# Mutating a nanobody against a DUF3168 protein

The target is a DUF3168 domain-containing protein from Bacillales. Its binding site combines strands bearing aromatic and charged side chains with neighbouring loops and part of a helix.

Target sequence: MINLKPLVVSALESNQALISLLGGPRIYFMVAPDAEEFPRITYYELNNTDEDYADDDPFSSRVSFQISIWTKDPAQISPIALEVDQTMAESGFYRTFTTDLYEDDTKVFHKPMRYSIIKEVVS

Starting nanobody, numbered sequentially rather than by an antibody scheme: QVQLQESGGGLVQPGGSLRLSCAASGSTSSIDIMGWYRQAPGKQRELVAAISSSGETNYADSVKGRFTISRDNAKNTVYLQMNSLKPEDTAVYYCTAIDGRRFRRYWGQGTQVTVSS

Structure prediction before any mutation:
Amino acid sequence: MINLKPLVVSALESNQALISLLGGPRIYFMVAPDAEEFPRITYYELNNTDEDYADDDPFSSRVSFQISIWTKDPAQISPIALEVDQTMAESGFYRTFTTDLYEDDTKVFHKPMRYSIIKEVVS
Amino acid sequence: QVQLQESGGGLVQPGGSLRLSCAASGSTSSIDIMGWYRQAPGKQRELVAAISSSGETNYADSVKGRFTISRDNAKNTVYLQMNSLKPEDTAVYYCTAIDGRRFRRYWGQGTQVTVSS
């Protein structure tokens, strides 16, 4: 099973425009350490399945990620989303889903962005 | 809609142990991440531990080696085994869950853990 989490987090952390918009390297696996830190990004793997085989061995894998933007300032969403989308595209991912949500009880805006890639497993 | 119910909190002496449980009910078929945060008076709500539906974990540095998170996906229940408890672990512990289809985070009402001699 190929592990693409290091590639995703490294690509996002290397985007200096993104880091500046976040106010630091606020990119966390699954959940943030401080529930009140905004804006922030979380990421996690949705799916990792083998797609193609050569001689019963995996030849490629489909890997999907969710990248979530969390903020209390809706003006931050589009600039951050643009940088995430550009970074993921440069890494070979294609976007499969995105939307905009608002949590009334916590007053938090959430933009989930989903990405997939088919990655060849090196022989 | 998801409801989270914590249990297992209480008073314990330093060095003691507690096990927290949190059961999710309602529209639970797509809960992806479950976990625990805690908040002491005058402090921010901080991560304790989180676990994905695939069993991947994330622990705060302050609890590594002492606390263990686990989950029963069939029961939509997350557990926190807390060993070697210290006075600084005193806080309200909140269960959280993230729904991967509705994209919403849910919070429980919290359970008090007090570590005192």

All structures and effects on binding described here were computed, not measured. Each step mutated the parent, the best design so far, and only improvements were carried forward.

## Ser52 to Arg and Glu56 to Lys

In the binder's CDR2, Ser52 grazed the target's Met30, while Glu56 formed a salt bridge with its Lys5 and packed against Phe29. In the computational screen, this pair was predicted to weaken binding greatly. No reliable pose emerged. Lysine facing Lys5 may have turned attraction into repulsion, though the bulky arginine could also have contributed.

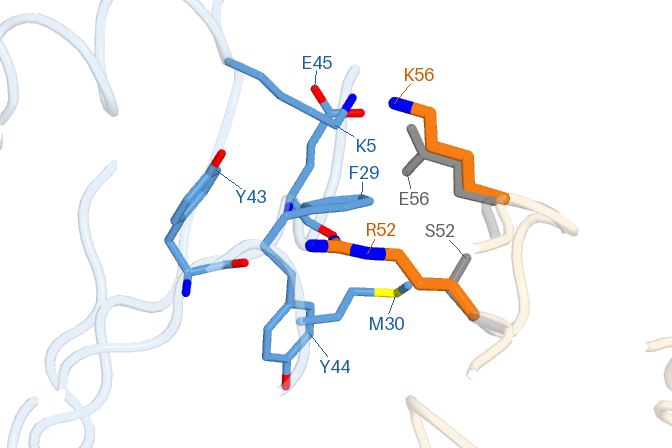
Glu56 to Lys and Ser52 to Arg, overlaid on the parent's pose near target Lys5, Phe29 and Met30, with old side chains gray, new ones orange and target residues blue. The close-ups each come from a single predicted structure, whose polar contacts are dashed; only those that persist from model to model count as bonds in the text.

## Arg105 to Asp

Arg105 in CDR3 lay near the target's similarly charged Arg40 and hydrogen-bonded through its backbone to target Glu103. Following the mutation, predicted binding was worse than the parent's. Aspartate packed against the target's Trp70 but approached Glu103, apparently trading one repulsion for another. The binder's Arg45 also lost its backbone bond to target Ala35.

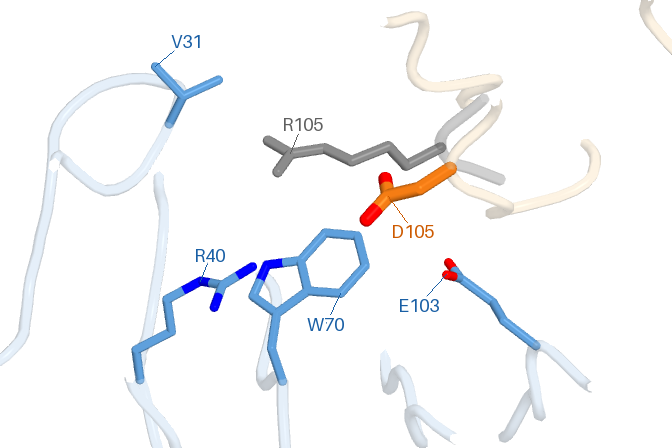
Arg105 to Asp beside target Arg40, Trp70 and Glu103.

## Ile51 to Leu and Arg104 to Ser

Ile51 in CDR2 brushed the target's Met30, and Arg104 in CDR3 formed a salt bridge with its Asp105. With both mutations present, the modelled hold loosened sharply. Leucine still brushed Met30, while serine only grazed target Glu103. The missing bridge may have mattered, but neither mutation was tested alone.

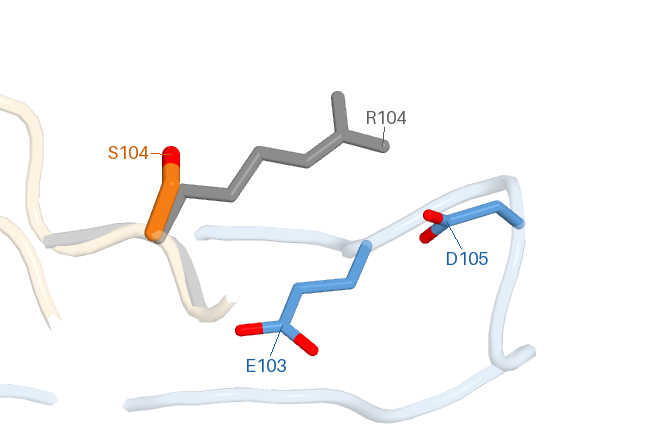
Arg104 to Ser near target Glu103 and Asp105.

## Asp32 to Ser and Ile51 to Lys

Asp32 in CDR1 packed against and hydrogen-bonded to the target's Tyr44, while Ile51 skimmed its Met30. The screen predicted stronger binding, and this design became the parent. Serine made only faint contact with Tyr44, as did lysine with Met30, so the contacts did not explain the gain.

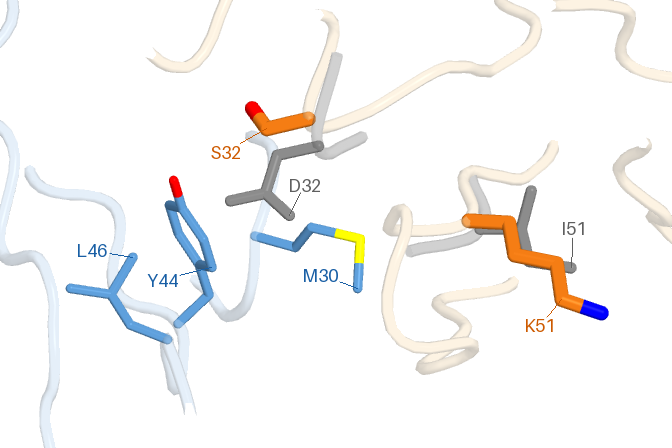
Asp32 to Ser and Ile51 to Lys near target Tyr44 and Met30.

## Ser32 to Asp

This reversion replaced the serine that grazed the target's Tyr44. Afterwards, the target was predicted to be bound about as well as by the parent. Aspartate regained the packing and hydrogen bond, evidently for little net benefit. Ser32 stayed.

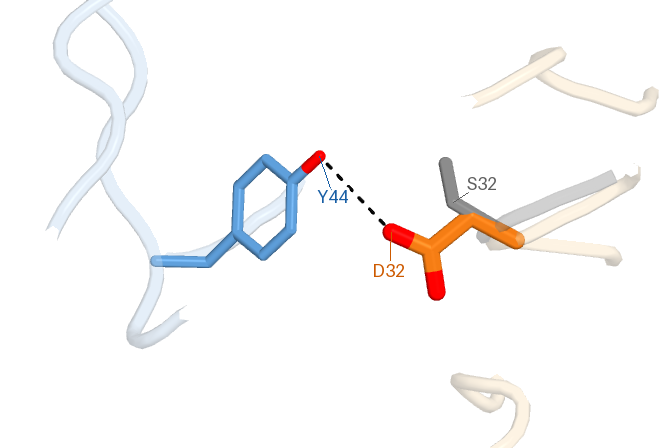
Ser32 to Asp beside target Tyr44.

## Lys51 to Ile

The other reversion replaced the lysine at the edge of the target's Met30. With isoleucine restored, the computed grip held about steady. Contact remained marginal, and Lys51 stayed. Since neither reversion had a clear cost, the earlier gain could not be assigned to either mutation.

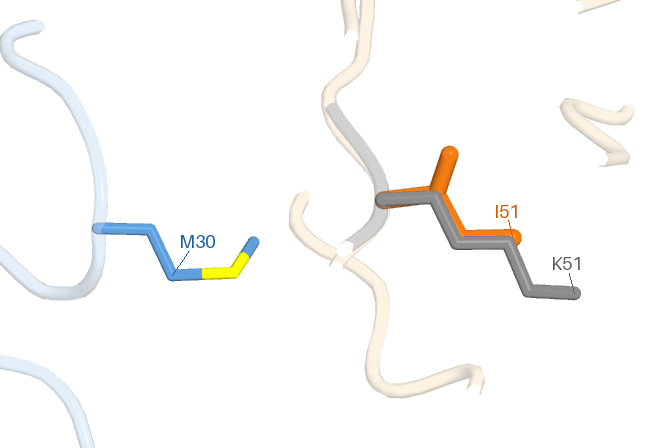
Lys51 to Ile beside target Met30.

## Ala50 to Asp

Ala50 in CDR2 rested against the target's Val31. The screen predicted much weaker binding for aspartate. The variant had no dependable pose, perhaps because a larger, charged side chain fitted poorly into a snug, nonpolar contact.

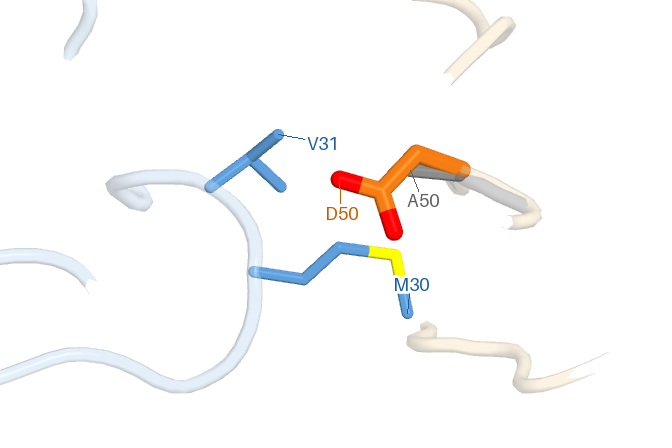
Ala50 to Asp, overlaid on the parent's pose near target Met30 and Val31.

## Thr57 to Asp and Arg105 to Pro

Thr57 in CDR2 lightly touched the target's Phe29 and Met30, while Arg105 made its backbone bond to target Glu103. Following these mutations, predicted binding fell far below the parent's. Neither new residue kept a steady contact, and the binder's framework residues Gln44, Arg45 and Trp107 lost packing against the target's Asp34 or Ala35. Proline lacks a backbone NH and may have reshaped CDR3, although its effect was not separated from the aspartate's.

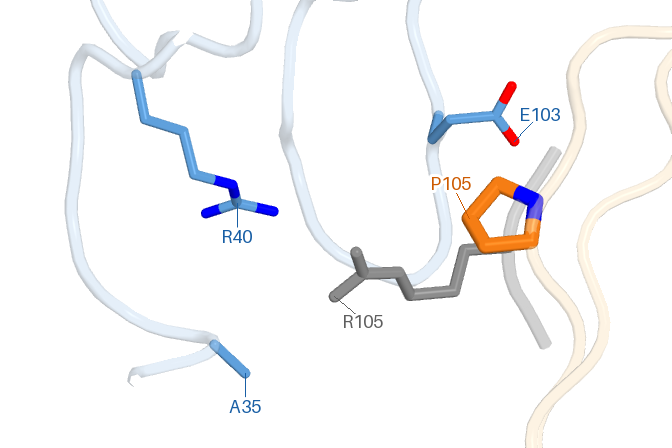
Arg105 to Pro near target Ala35, Arg40 and Glu103.

## Arg102 to Ile and Phe103 to Val

In CDR3, Arg102 just reached the target's Leu101. Phe103 nestled among target Gln66, Phe97, Thr99, Leu101, His110, Pro112 and Arg114, with a backbone bond to His110. With both replaced, the modelled hold slackened greatly. Isoleucine still grazed Leu101. Valine kept the backbone bond but packed only against His110 and Pro112, suggesting it was too small for the pocket, though the two mutations' effects could not be separated.

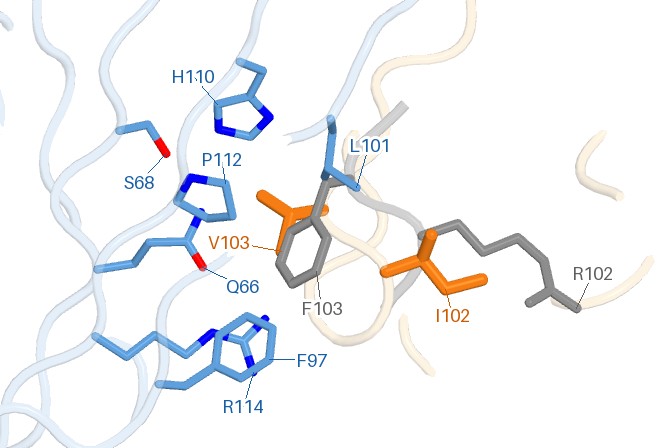
Phe103 to Val and Arg102 to Ile among target Phe97, Leu101, His110 and Pro112.

## Phe103 to Asn

Here the binder's pocket-filling phenylalanine changed alone. The screen predicted a large loss of binding. Asparagine kept the backbone bond and added a hydrogen bond to the target's Gln66, but its packing shrank to His110 and Pro112, as valine's had. A polar bond apparently could not replace a broad aromatic surface.

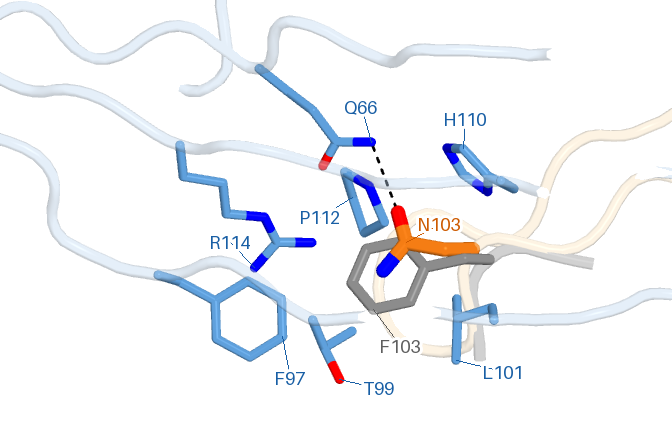
Phe103 to Asn among target Gln66, Phe97, His110 and Pro112.

## Gly100 to Lys

Gly100 in CDR3 hydrogen-bonded through its backbone to the target's Arg114. After the mutation, the target was expected to be bound far less well. The bond survived, leaving no explanation in the contacts. The loop may need glycine's conformational freedom, or a positive charge may be unwelcome near Arg114.

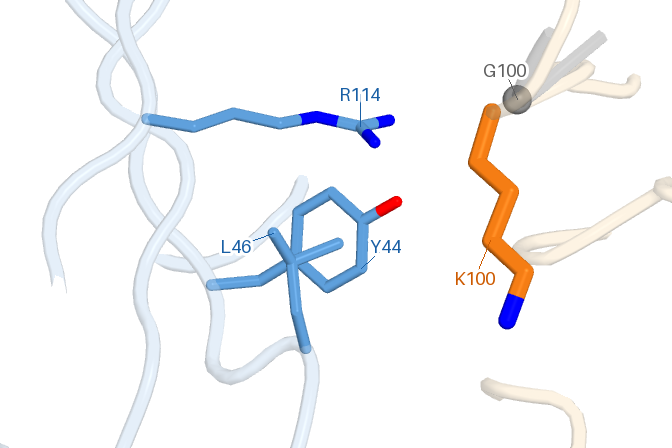
Gly100 to Lys near target Tyr44, Leu46 and Arg114.

## Glu56 to Ser

Besides pairing with the target's Lys5 and packing against Phe29, the parent's Glu56 lay close to negatively charged target Glu45. With serine there, the computed grip loosened substantially. Only the Phe29 contact remained. The salt bridge seemed to outweigh any repulsion from Glu45, consistent with the earlier lysine variant.

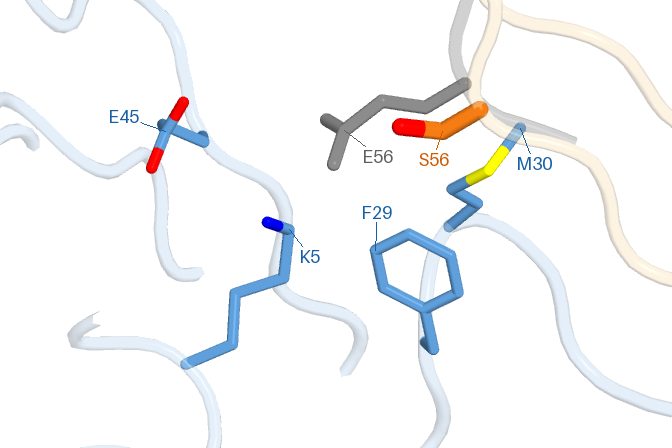
Glu56 to Ser near target Lys5, Phe29 and Glu45.

## Asn58 to Gln

Asn58 in CDR2 packed against the target's Phe29 and hydrogen-bonded to its backbone. The screen predicted that glutamine would weaken binding greatly. It lost the bond and merely skimmed target Phe29, Met30 and Val31. One extra methylene probably put the amide out of position.

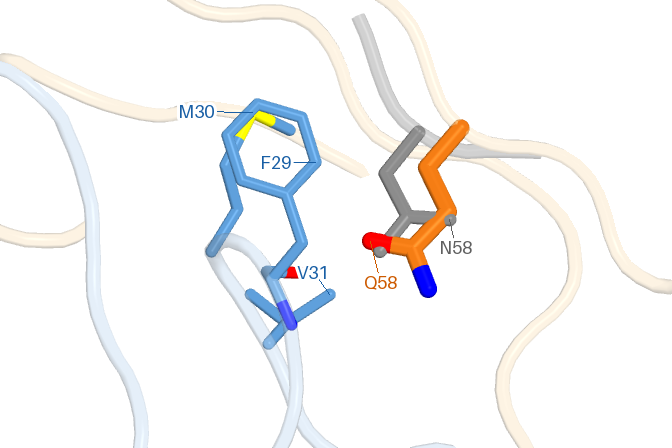
Asn58 to Gln beside target Phe29, Met30 and Val31.

## Ile98 to Tyr

Ile98 in CDR3 had no consistent contact with the target. Following the mutation, predicted binding was far better than the parent's, and this design took its place. Tyrosine packed against the target's Tyr44 and His110 and hydrogen-bonded to its Gln66, probably because the ring and hydroxyl reached surface that isoleucine could not.

This apparently outweighed losses elsewhere: the binder's Phe103 and Arg105 gave up their backbone bonds, and Arg104 its salt bridge, showing that the bridge was dispensable in this design.

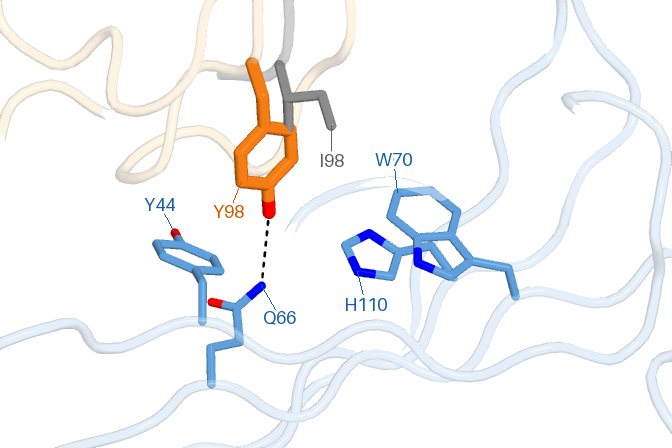
Ile98 to Tyr among target Tyr44, Gln66, Trp70 and His110.

## Ala50 to Ile and Ser52 to Arg

In CDR2, Ala50 still sat against the target's Val31, and Ser52 brushed its Met30. With both mutations in place, the modelled hold weakened sharply. No convincing pose was found. Crowding was plausible, since both side chains grew, but neither could be singled out.

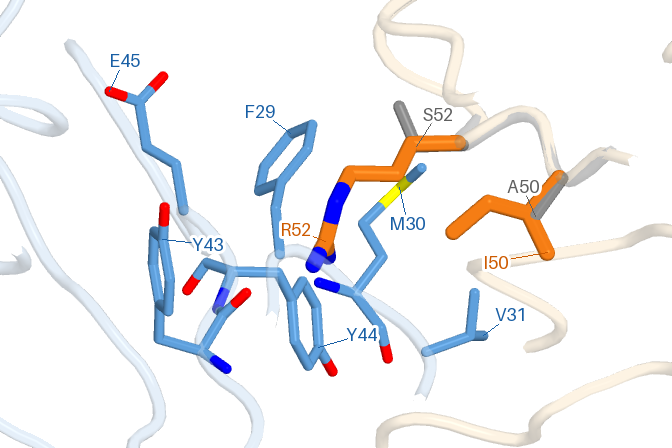
Ala50 to Ile and Ser52 to Arg, overlaid on the parent's pose near target Phe29, Met30 and Val31.

## Ala50 to Met

This step changed only the binder's alanine facing target Val31. The screen predicted much weaker binding. Methionine still packed against Val31 but gained no other partner. Together with the aspartate and isoleucine variants, this suggested little spare room, even for a flexible hydrophobic side chain.

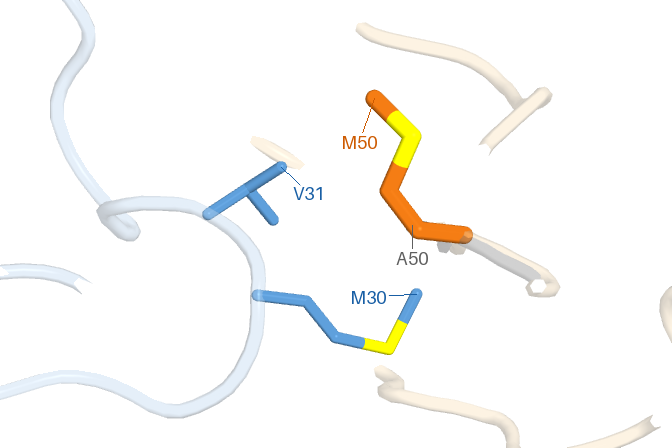
Ala50 to Met beside target Met30 and Val31.

## What this target wants from a binder

The best design carried Asp32 to Ser, Ile51 to Lys and Ile98 to Tyr. It had a confidently modelled interface and was predicted to bind far better than the starting nanobody.

Final sequence: QVQLQESGGGLVQPGGSLRLSCAASGSTSSISIMGWYRQAPGKQRELVAAKSSSGETNYADSVKGRFTISRDNAKNTVYLQMNSLKPEDTAVYYCTAYDGRRFRRYWGQGTQVTVSS

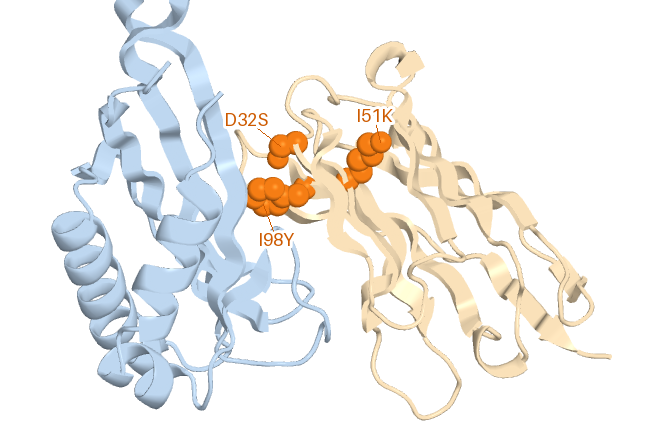
The final complex, with the target pale blue, the binder pale orange and side chains that differ from the start as orange spheres.

The predictions favored two aromatic anchors in CDR3: Tyr98 against the target's Tyr44, His110 and Gln66, and Phe103 against its Phe97, Leu101, Pro112 and Arg114. They also favored glycine at binder position 100 and arginine at 105, which finally packed against target Trp70 and formed a salt bridge with Glu103.

In CDR2, they favored small Ala50 against the target's Val31, acidic Glu56 opposite its Lys5, and Asn58's short amide at its Phe29 backbone. Binder positions 32 and 51 appeared more tolerant. The framework's Tyr37, Gln44, Arg45 and Leu47 held the target loop from Val31 to Glu36, and CDR1's Ile33 packed against target Met30 and Tyr44, though none of these binder residues was varied.

The models argued against enlarging binder residues 50, 58 or 100, shrinking 103, or removing the negative charge at 56. Arginine at 52 and proline at 105 also looked risky, but were tested only alongside other mutations.